The binder covers a mixed surface on a DUF2007 domain-containing protein from Thermoplasmata: the side of a helix, neighbouring β-strands, the N-terminus and a helical stretch near the C-terminus. All structures and outcomes here are model predictions, and experiments might show different effects on binding.

The target sequence is: MVYAIFRIEPSNAAKINDVLKDELANRQSVLTRDAGSLGMDGNALYFKVEGSEQGVERAAEILKENGGGVKMPESEAAAINRKIIEEEENAADGMGMIFG

The starting design, an antibody Fv, is: VH: DVQLQESGPSLVKPSQTLSLTCSVTGDSISDDYWSWIRKFPGNRLEYMGYVYDDDRTYYNPSLKSRISITRDTSKNQYYLDLNSVTTEDTATYYCANNHLDYWGQGTLVTVSA VL: DIVLTQSPATLSVTPGNSVSLSCRASQSIMGYLHWYQQKSHESPRLLIKYTDILESGIPSRFSGSGSGTDFTLSINSVETEDFGMYFCQQNYQAPRTFGGGTKLEIK

Folding the sequences together gives this model.
């Protein structure tokens, strides 16, 4: 599997729906997180698409054409992806909650 | 056409480990997420967790200390182990793909002395 | 956890009439809301994904609507094969959660 992460301004959140309506792109794993939920400054949304190369590229094409978001460079995407994974792991196992 | 099928015991005694197998045909289980869900008497559904690979699993916090989900890509199977069961674990257990659009038939597991 | 509250718990309908089923989320889930049908002795069947997108092979009498916290499944002209349980499911925040269900039964 491959993934891409897109930075979405809140005013463009509805444009994510064009990805969700596409039959190739909507077969991929998708999620949206706001900056606050990832411990980041600002109010941007981060939209992650994970799956086949074709499906991830299809999502990128849609967001480029509709102006909905900016594909994050690989290093920034990796940093954001680590925050997404940490957020899920913390929620799932309550790691801090087990000790606290 | 992806097909999933659960197998395992239909009766488990309290304090034992419930162990189920999901056999997948029509696609490889490699490089994708695979889920377990259960339905209690009274129609309550609970998402239990998923496995992606050896290092990446998710377990519902309600089950964290008791659940393990593993896979064997050579057999195209993935597994549920639920430790220390009680009668409250009596449910129909389903395996499913990541999108939850392909489900197994479900297997009823009764936990009873 | 995000709680999905479905209402009514049971809905009795004469075939041919139209119905709407409600699902309410305890916080915004941004349209990551899916609808399933489950008939007796069957596995859940995906009907609607992402609020309003009809799954392939599902009859067009099914439709979804809503946003944020309030979601509706509509069945236009209910048919006899439509009776059974209906569940909503969110995939916005872990754990994924299901609503308590609405039973659609013949009046």
């Amino acid at each position: 599997m491959v993934y891409a992460i897109f930075r979405i301004e809140p005013s463009n959140a509805a444009k994510i729906n064009d990805v969700l309506k596409d039959e190739l792109a909507n077969r991929q794993s998708v999620l949206t997180r706001d900056a606050g939920s990832l411990g980041m400054d600002g109010n941007a949304l981060y939209f992650k698409v994970e799956g086949s190369e074709q499906g991830v590229e299809r999502a990128a094409e849609i967001l480029k054409e509709n102006g909905g978001g900016v594909k994050m460079p690989e290093s920034e995407a990796a940093a954001i992806n680590r925050k997404i994974i940490e957020e899920e792991e913390n929620a799932a196992d309550g790691m801090g909650m087990i000790f606290g | 056409d992806v097909q999933l099928q659960e197998s395992g015991p239909s009766l488990v005694k309290p304090s034992q480990t419930l162990s189920l197998t999901c056999s997948v045909t029509g696609d490889s289980i490699s490089d994708d997420y695979w889920s377990w869900i259960r339905k209690f008497p009274g129609n309550r559904l609970e998402y239990m967790g998923y496995v992606y690979d050896d290092d990446r699993t998710y377990y519902n916090p309600s089950l964290k200390s008791r659940i393990s989900i593993t896979r064997d890509t050579s057999k195209n199977q993935y597994y549920l182990d639920l430790n220390s069961v009680t009668t409250e674990d009596t449910a129909t257990y389903y395996c499913a793909n990541n999108h939850l659009d392909y489900w197994g038939q479900g297997t009823l597991v009764t936990v009873s002395a | 956890d995000i709680v999905l509250t479905q209402s009514p718990a049971t809905l009795s309908v004469t075939p041919g009439n139209s119905v709407s089923l409600s699902c309410r989320a305890s916080q915004s889930i941004m349209g990551y809301l899916h609808w399933y049908q489950q008939k007796s002795h069957e596995s859940p069947r995906l009907l609607i994904k992402y609020t309003d997108i009809l799954e392939s092979g599902i009859p067009s009498r099914f439709s979804g609507s809503g946003s944020g916290t309030d979601f509706t499944l509509s069945i236009n002209s209910v048919e006899t094969e439509d009776f059974g349980m209906y569940f909503c499911q969110q995939n916005y925040q872990a754990p994924r959660t299901f609503g308590g269900g609405t039973k659609l039964e013949i009046k």

Numbering runs sequentially along each chain. H: and L: mark the antibody's heavy and light chains, and unprefixed residues belong to the target.

Initially, L:Y50 and L:I53 lie against the helix around L20, while L:Y32 covers the strand from V30 to T32. Between helix and strand, L:K49 meets E23 and N26, and H:H99 and H:D101 engage R27. Heavy-chain CDR residues surround M1 and E50, and H:Y58 reaches A92. This design is the current lead until a variant improves on it.

With L:Y32→L, predicted affinity decreases sharply, and the model cannot place the antibody with confidence. The tyrosine in CDR-L1 lies across V30, L31 and T32 and hydrogen bonds to T32. Leucine remains hydrophobic but offers neither a flat ring nor a hydroxyl, so this strand probably needs one or both.

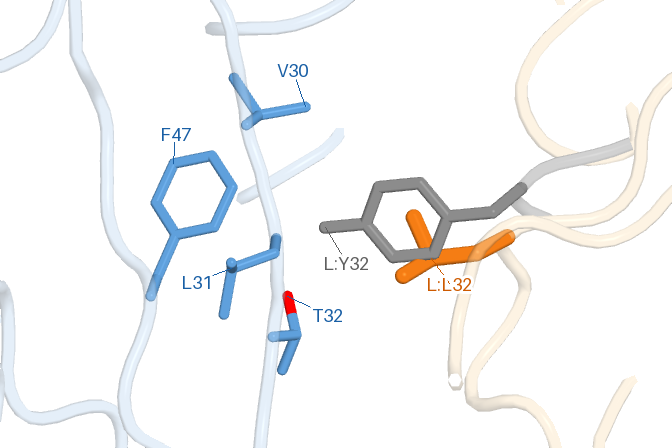
L:Y32→L beside V30, L31, T32 and F47, with the old side chain gray, the new one orange and target residues blue. Dashes in these pictures mark polar contacts in a single prediction; only those that persist from model to model count as bonds in the text.

L:I53→V together with L:Q93→L increases predicted affinity. In CDR-L2, the shorter valine gives up L20 but still rests on K21, and neighbouring L:D52 gains a salt bridge to that lysine. Position L:93, in CDR-L3, only grazes R33 before and after. The new charge pair may explain the gain, though the two mutations cannot be separated. Both enter the current lead.

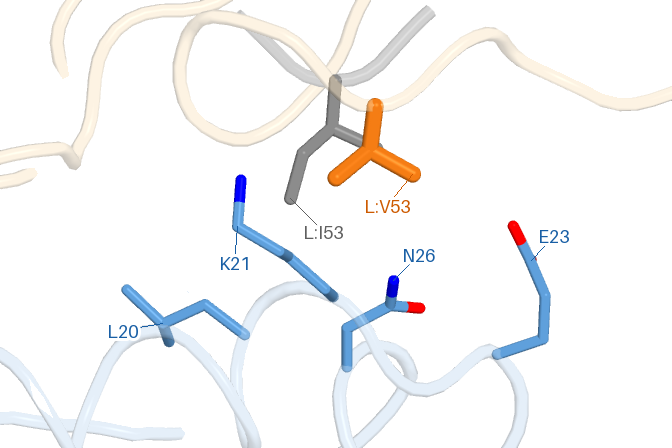
L:I53→V with L20, K21, E23 and N26.

The variant L:R96→E brings a large decrease in predicted affinity and leaves no reliable binding mode. This CDR-L3 arginine has no persistent contact with the target, so lost contacts do not explain the result. Reversing its charge may disturb the loop or the local electrostatics.

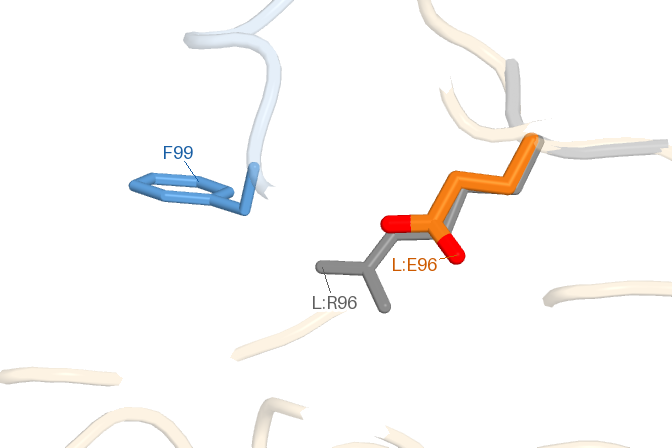
L:R96→E near F99, with the variant superimposed on the earlier design's pose.

Combining H:Y33→V, H:Y59→W, L:Y50→R and L:V53→K decreases predicted affinity steeply, and the placement becomes uncertain. H:Y33 normally touches M1 and hydrogen bonds to E50, L:Y50 covers L20, N26 and V30, and H:Y59 has no lasting contact. Removing both interface rings while putting positive charges near K21 could hurt in several ways, so no single mutation can be blamed.

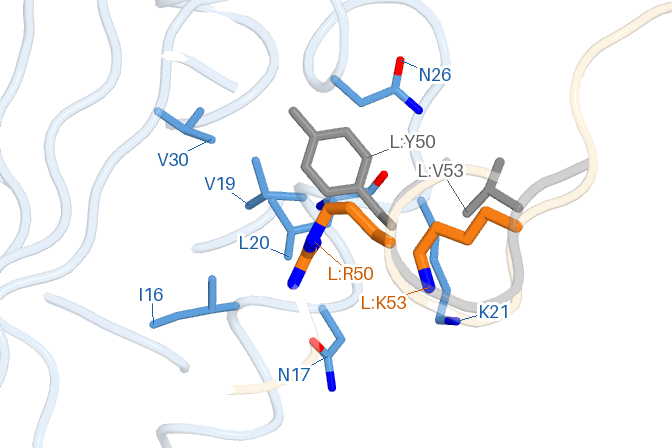
L:Y50→R and L:V53→K near L20, K21, N26 and V30, overlaid on the earlier design's pose.

For L:Y32→P with L:Y50→H, predicted affinity decreases greatly. Proline makes none of the tyrosine's contacts with L20, V30 and T32, and the smaller, more polar histidine retains only L20. The antibody shifts, bringing H:P61 onto A91 and A92 and H:H99 onto S29, while the backbone hydrogen bonds to M1 and R27 disappear. The new contacts apparently cannot make up for what is lost.

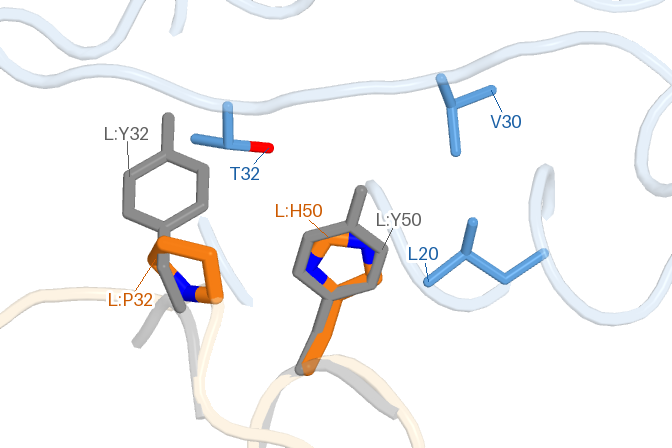
L:Y32→P and L:Y50→H with L20, V30 and T32, the old binder superimposed on the new pose.

L:Y50→S alone produces a large decrease in predicted affinity, with no dependable pose. Serine keeps a hydroxyl but is far too short to span L20, N26 and V30. The likely requirement is a broad ring covering the hydrophobic side chains where helix meets strand.

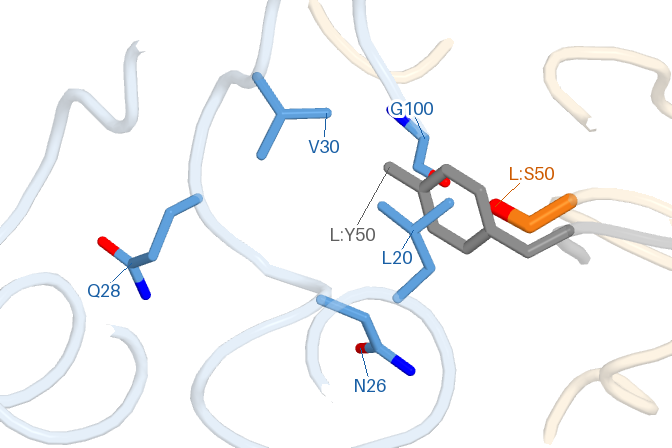
L:Y50→S with L20, N26, Q28 and V30.

Predicted affinity increases with L:G31→A. The CDR-L1 glycine makes no steady contact, whereas the added methyl group just reaches N17 and L20. It may fill a little space against the helix or restrain the loop next to L:Y32. The alanine joins the current lead.

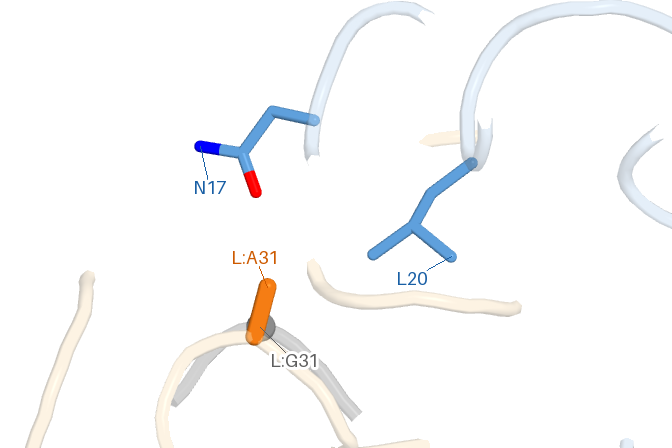
L:G31→A beside N17 and L20.

A variant carrying H:Y33→Q, H:Y50→M, L:L93→M and L:A94→D decreases predicted affinity. Glutamine keeps neither the packing on M1 nor the hydrogen bond to E50, and the other positions lose faint contacts with M97 or R33. As the antibody moves, H:D31 and H:Y52 release M1, and H:N98 loses a hydrogen bond to S29. Losing the H:Y33 ring is a plausible cause, though it is not tested alone.

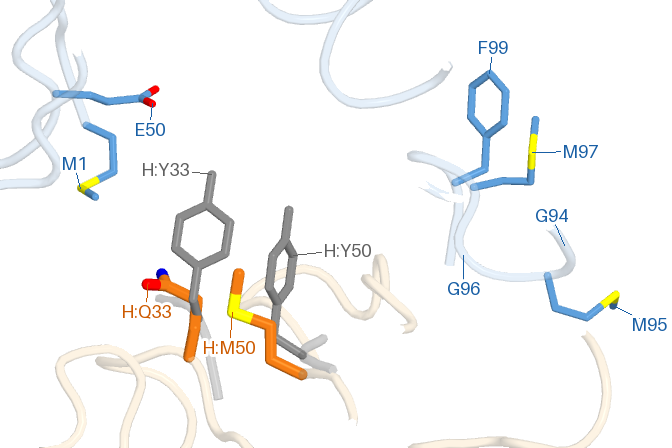
H:Y33→Q and H:Y50→M with M1, E50 and M97 among the surrounding target residues.

Pairing H:Y33→S with L:N91→R also decreases predicted affinity. Serine only brushes M1 and no longer bonds to E50, while arginine loses the asparagine's marginal contacts with F99 and G100. H:D53 picks up M1, but hydrogen bonds to the M1 backbone and S29 are lost, and L:E55 comes close to the similarly charged E23. The result again suggests that H:33 needs the reach of tyrosine, although the arginine may contribute.

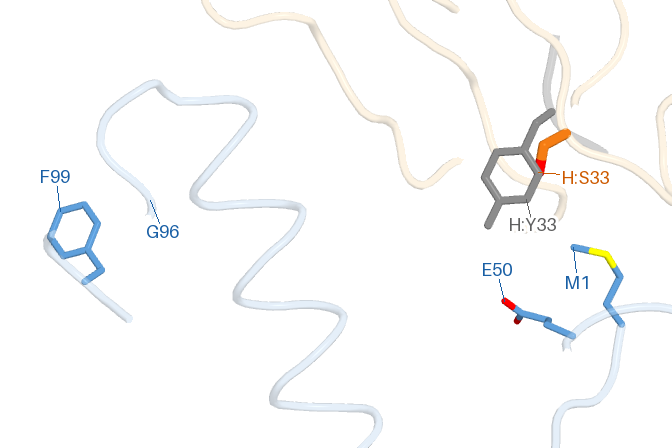
H:Y33→S with M1, E50, G96 and F99.

When H:Y58→D, L:Y32→K, L:Y50→N and L:A94→R are introduced together, predicted affinity decreases drastically and the model finds no convincing complex. Polar or charged groups replace the ring on A92 and M97, both light-chain rings around L20 and V30, and an alanine that skims M97. Substitutions at L:32 and L:50 have each been costly alone, so this says little about the other two positions.

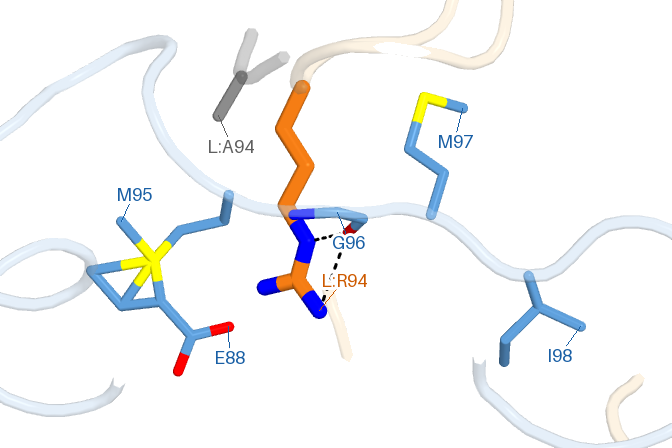
L:A94→R with E88 and the stretch from M95 to I98.

H:Y58→F with H:H99→N increases predicted affinity. In CDR-H2, phenylalanine keeps A92 and trades M97 for E88, which H:Y50 now touches too. In CDR-H3, asparagine preserves the hydrogen bond to the R27 backbone without the histidine's packing on R27 and Q28, although H:N98 loses its bond to S29. A plain ring thus seems sufficient at H:58, and a small amide at H:99. Either could drive the gain, and both are carried forward.

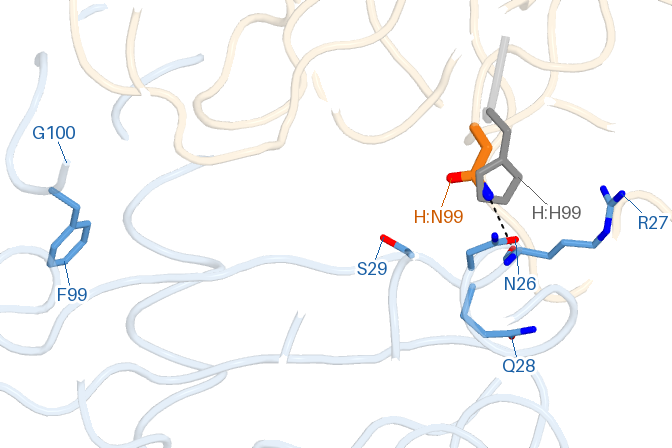
H:H99→N with N26, R27, Q28 and S29.

With H:N98→H, L:N91→S, L:A94→L and L:R96→K, predicted affinity increases. Histidine both packs on S29 and hydrogen bonds to it, where asparagine had only a glancing contact, and H:N99 adds a bond to the Q28 backbone. Leucine reaches further than alanine and rests on E88, which H:Y50 and H:F58 relinquish as H:F58 gains A91. Neither L:91 nor L:96 steadily touches the target, and lysine preserves the positive charge at L:96. A closer fit at S29 and E88 is a reasonable explanation, but the credit belongs to the group, and all four enter the current lead.

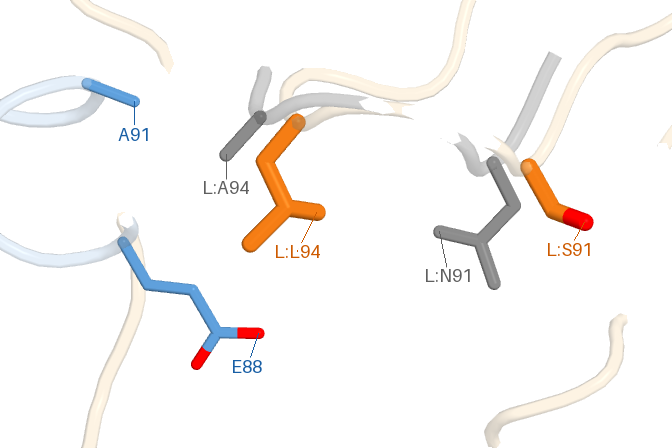
L:A94→L and L:N91→S with E88 and A91.

The combination of H:Y50→F, H:D101→L, L:Y50→F and L:L93→V decreases predicted affinity. L:F50 keeps the packing on L20, N26 and V30, and the changes at H:50 and L:93 remove only faint contacts. At M1, H:D53 takes over from H:D31 and H:Y52. The clearest chemical loss is at H:101, where leucine still touches R27 but cannot form the aspartate's salt bridge, making it the leading suspect.

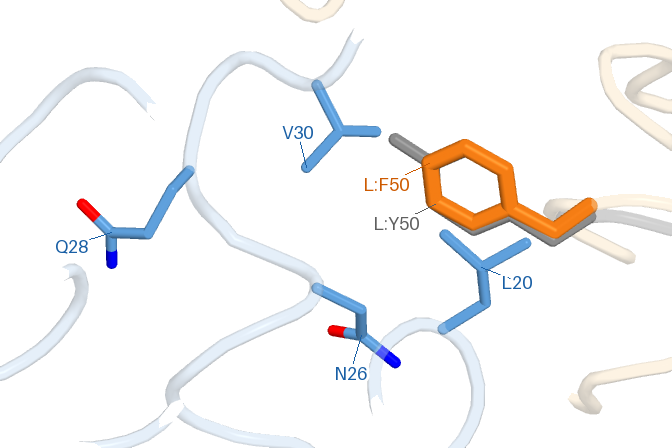
L:Y50→F with L20, N26, Q28 and V30.

H:Y59→F plus L:Y50→E causes a large decrease in predicted affinity, and no pose is trustworthy. The heavy-chain change is conservative and affects a residue that only grazes A92. The likelier cause is the glutamate, which replaces the ring over L20 and V30 with a charged group that is costly to bury.

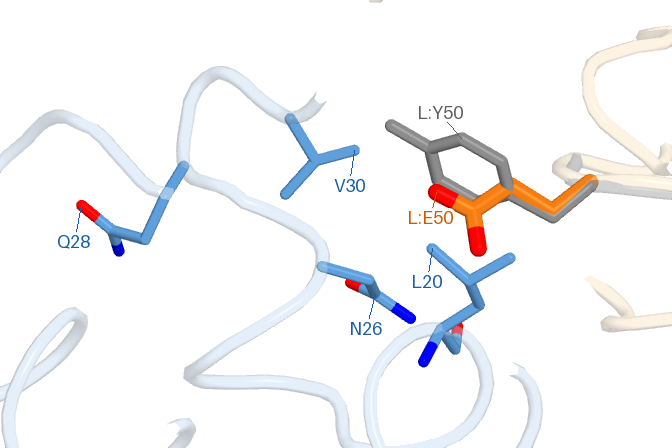
L:Y50→E with L20, N26, Q28 and V30, the variant overlaid on the earlier design's pose.

Predicted affinity is essentially unchanged by H:Y50→L with L:Y50→F, so the current lead stays. Phenylalanine again covers L20, N26 and V30, suggesting that the ring matters here and the hydroxyl is dispensable. H:L50 loses a slight contact with E88, while H:Y52 gains a hydrogen bond to it. H:D31 and H:Y52 again give way to H:D53 at M1, this time without net cost. That strengthens, without proving, the case against H:D101→L in the earlier L:F50 variant.

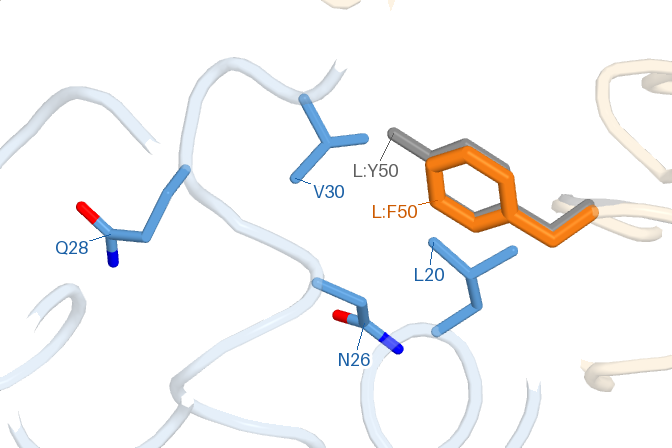
L:Y50→F against L20, N26, Q28 and V30.

With H:Y33→P, H:D54→E, H:T57→P and L:L93→R, predicted affinity decreases. Proline at H:33 loses M1 and E50, the antibody shifts, and H:D31 also leaves M1. Positions H:54 and H:57 have no stable contacts before or after, though proline could constrain CDR-H2. The arginine forms a salt bridge with E87 but also presses against positively charged R33, which may offset any benefit.

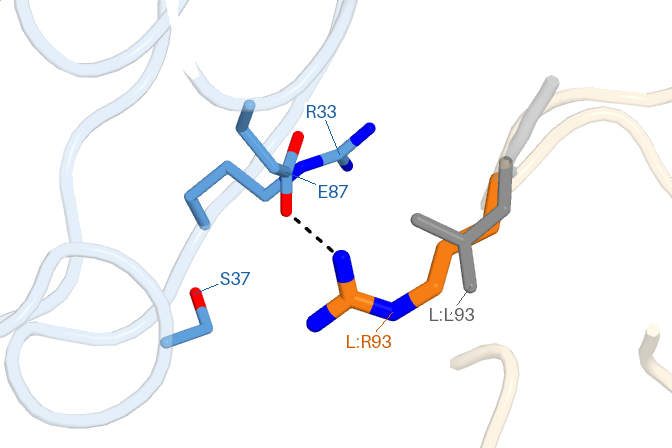
L:L93→R with R33, S37 and E87.

The best design overall is the lead completed by H:N98→H, L:N91→S, L:A94→L and L:R96→K, which also carries H:Y58→F, H:H99→N, L:G31→A, L:I53→V and L:Q93→L. Its predicted affinity is far higher than that of the starting design, and its interface is modelled with confidence.

Its sequence is: VH: DVQLQESGPSLVKPSQTLSLTCSVTGDSISDDYWSWIRKFPGNRLEYMGYVYDDDRTFYNPSLKSRISITRDTSKNQYYLDLNSVTTEDTATYYCANHNLDYWGQGTLVTVSA VL: DIVLTQSPATLSVTPGNSVSLSCRASQSIMAYLHWYQQKSHESPRLLIKYTDVLESGIPSRFSGSGSGTDFTLSINSVETEDFGMYFCQQSYLLPKTFGGGTKLEIK

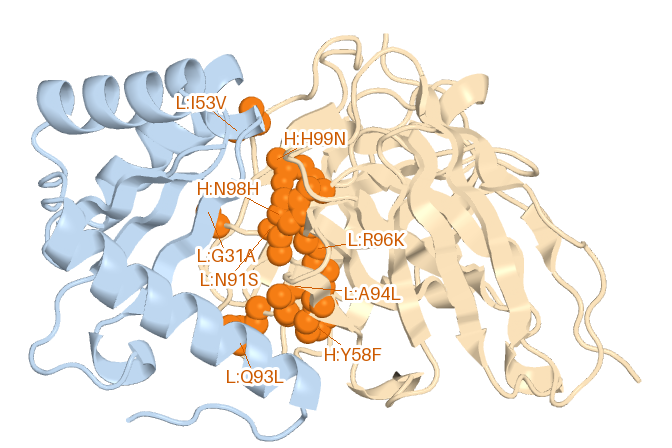
The final complex, with the target pale blue, the binder pale orange and side chains that differ from the start as orange spheres.

For this target, the predictions most clearly favor aromatic rings over the patch formed by L20 and the V30 to T32 strand: tyrosine at L:32, where it also hydrogen bonds to T32, and tyrosine or phenylalanine at L:50. Alanine at L:31 helps beside them, and valine at L:53 is accommodated against K21.

On evidence from combined mutations, they also favor tyrosine at H:33 for M1 and E50, histidine at H:98 and asparagine at H:99 for hydrogen bonds along R27 to S29, and aspartate at H:101 to pair with R27. Phenylalanine at H:58 and leucine at L:94 suit the helix from E88 to A92. L:K49 pairs with E23 and bonds to N26, but is never varied.

The predictions argue against small or charged replacements for the tyrosines at L:32, L:50 and H:33, and against glutamate at L:96, where arginine or lysine is tolerated even though neither steadily touches the target.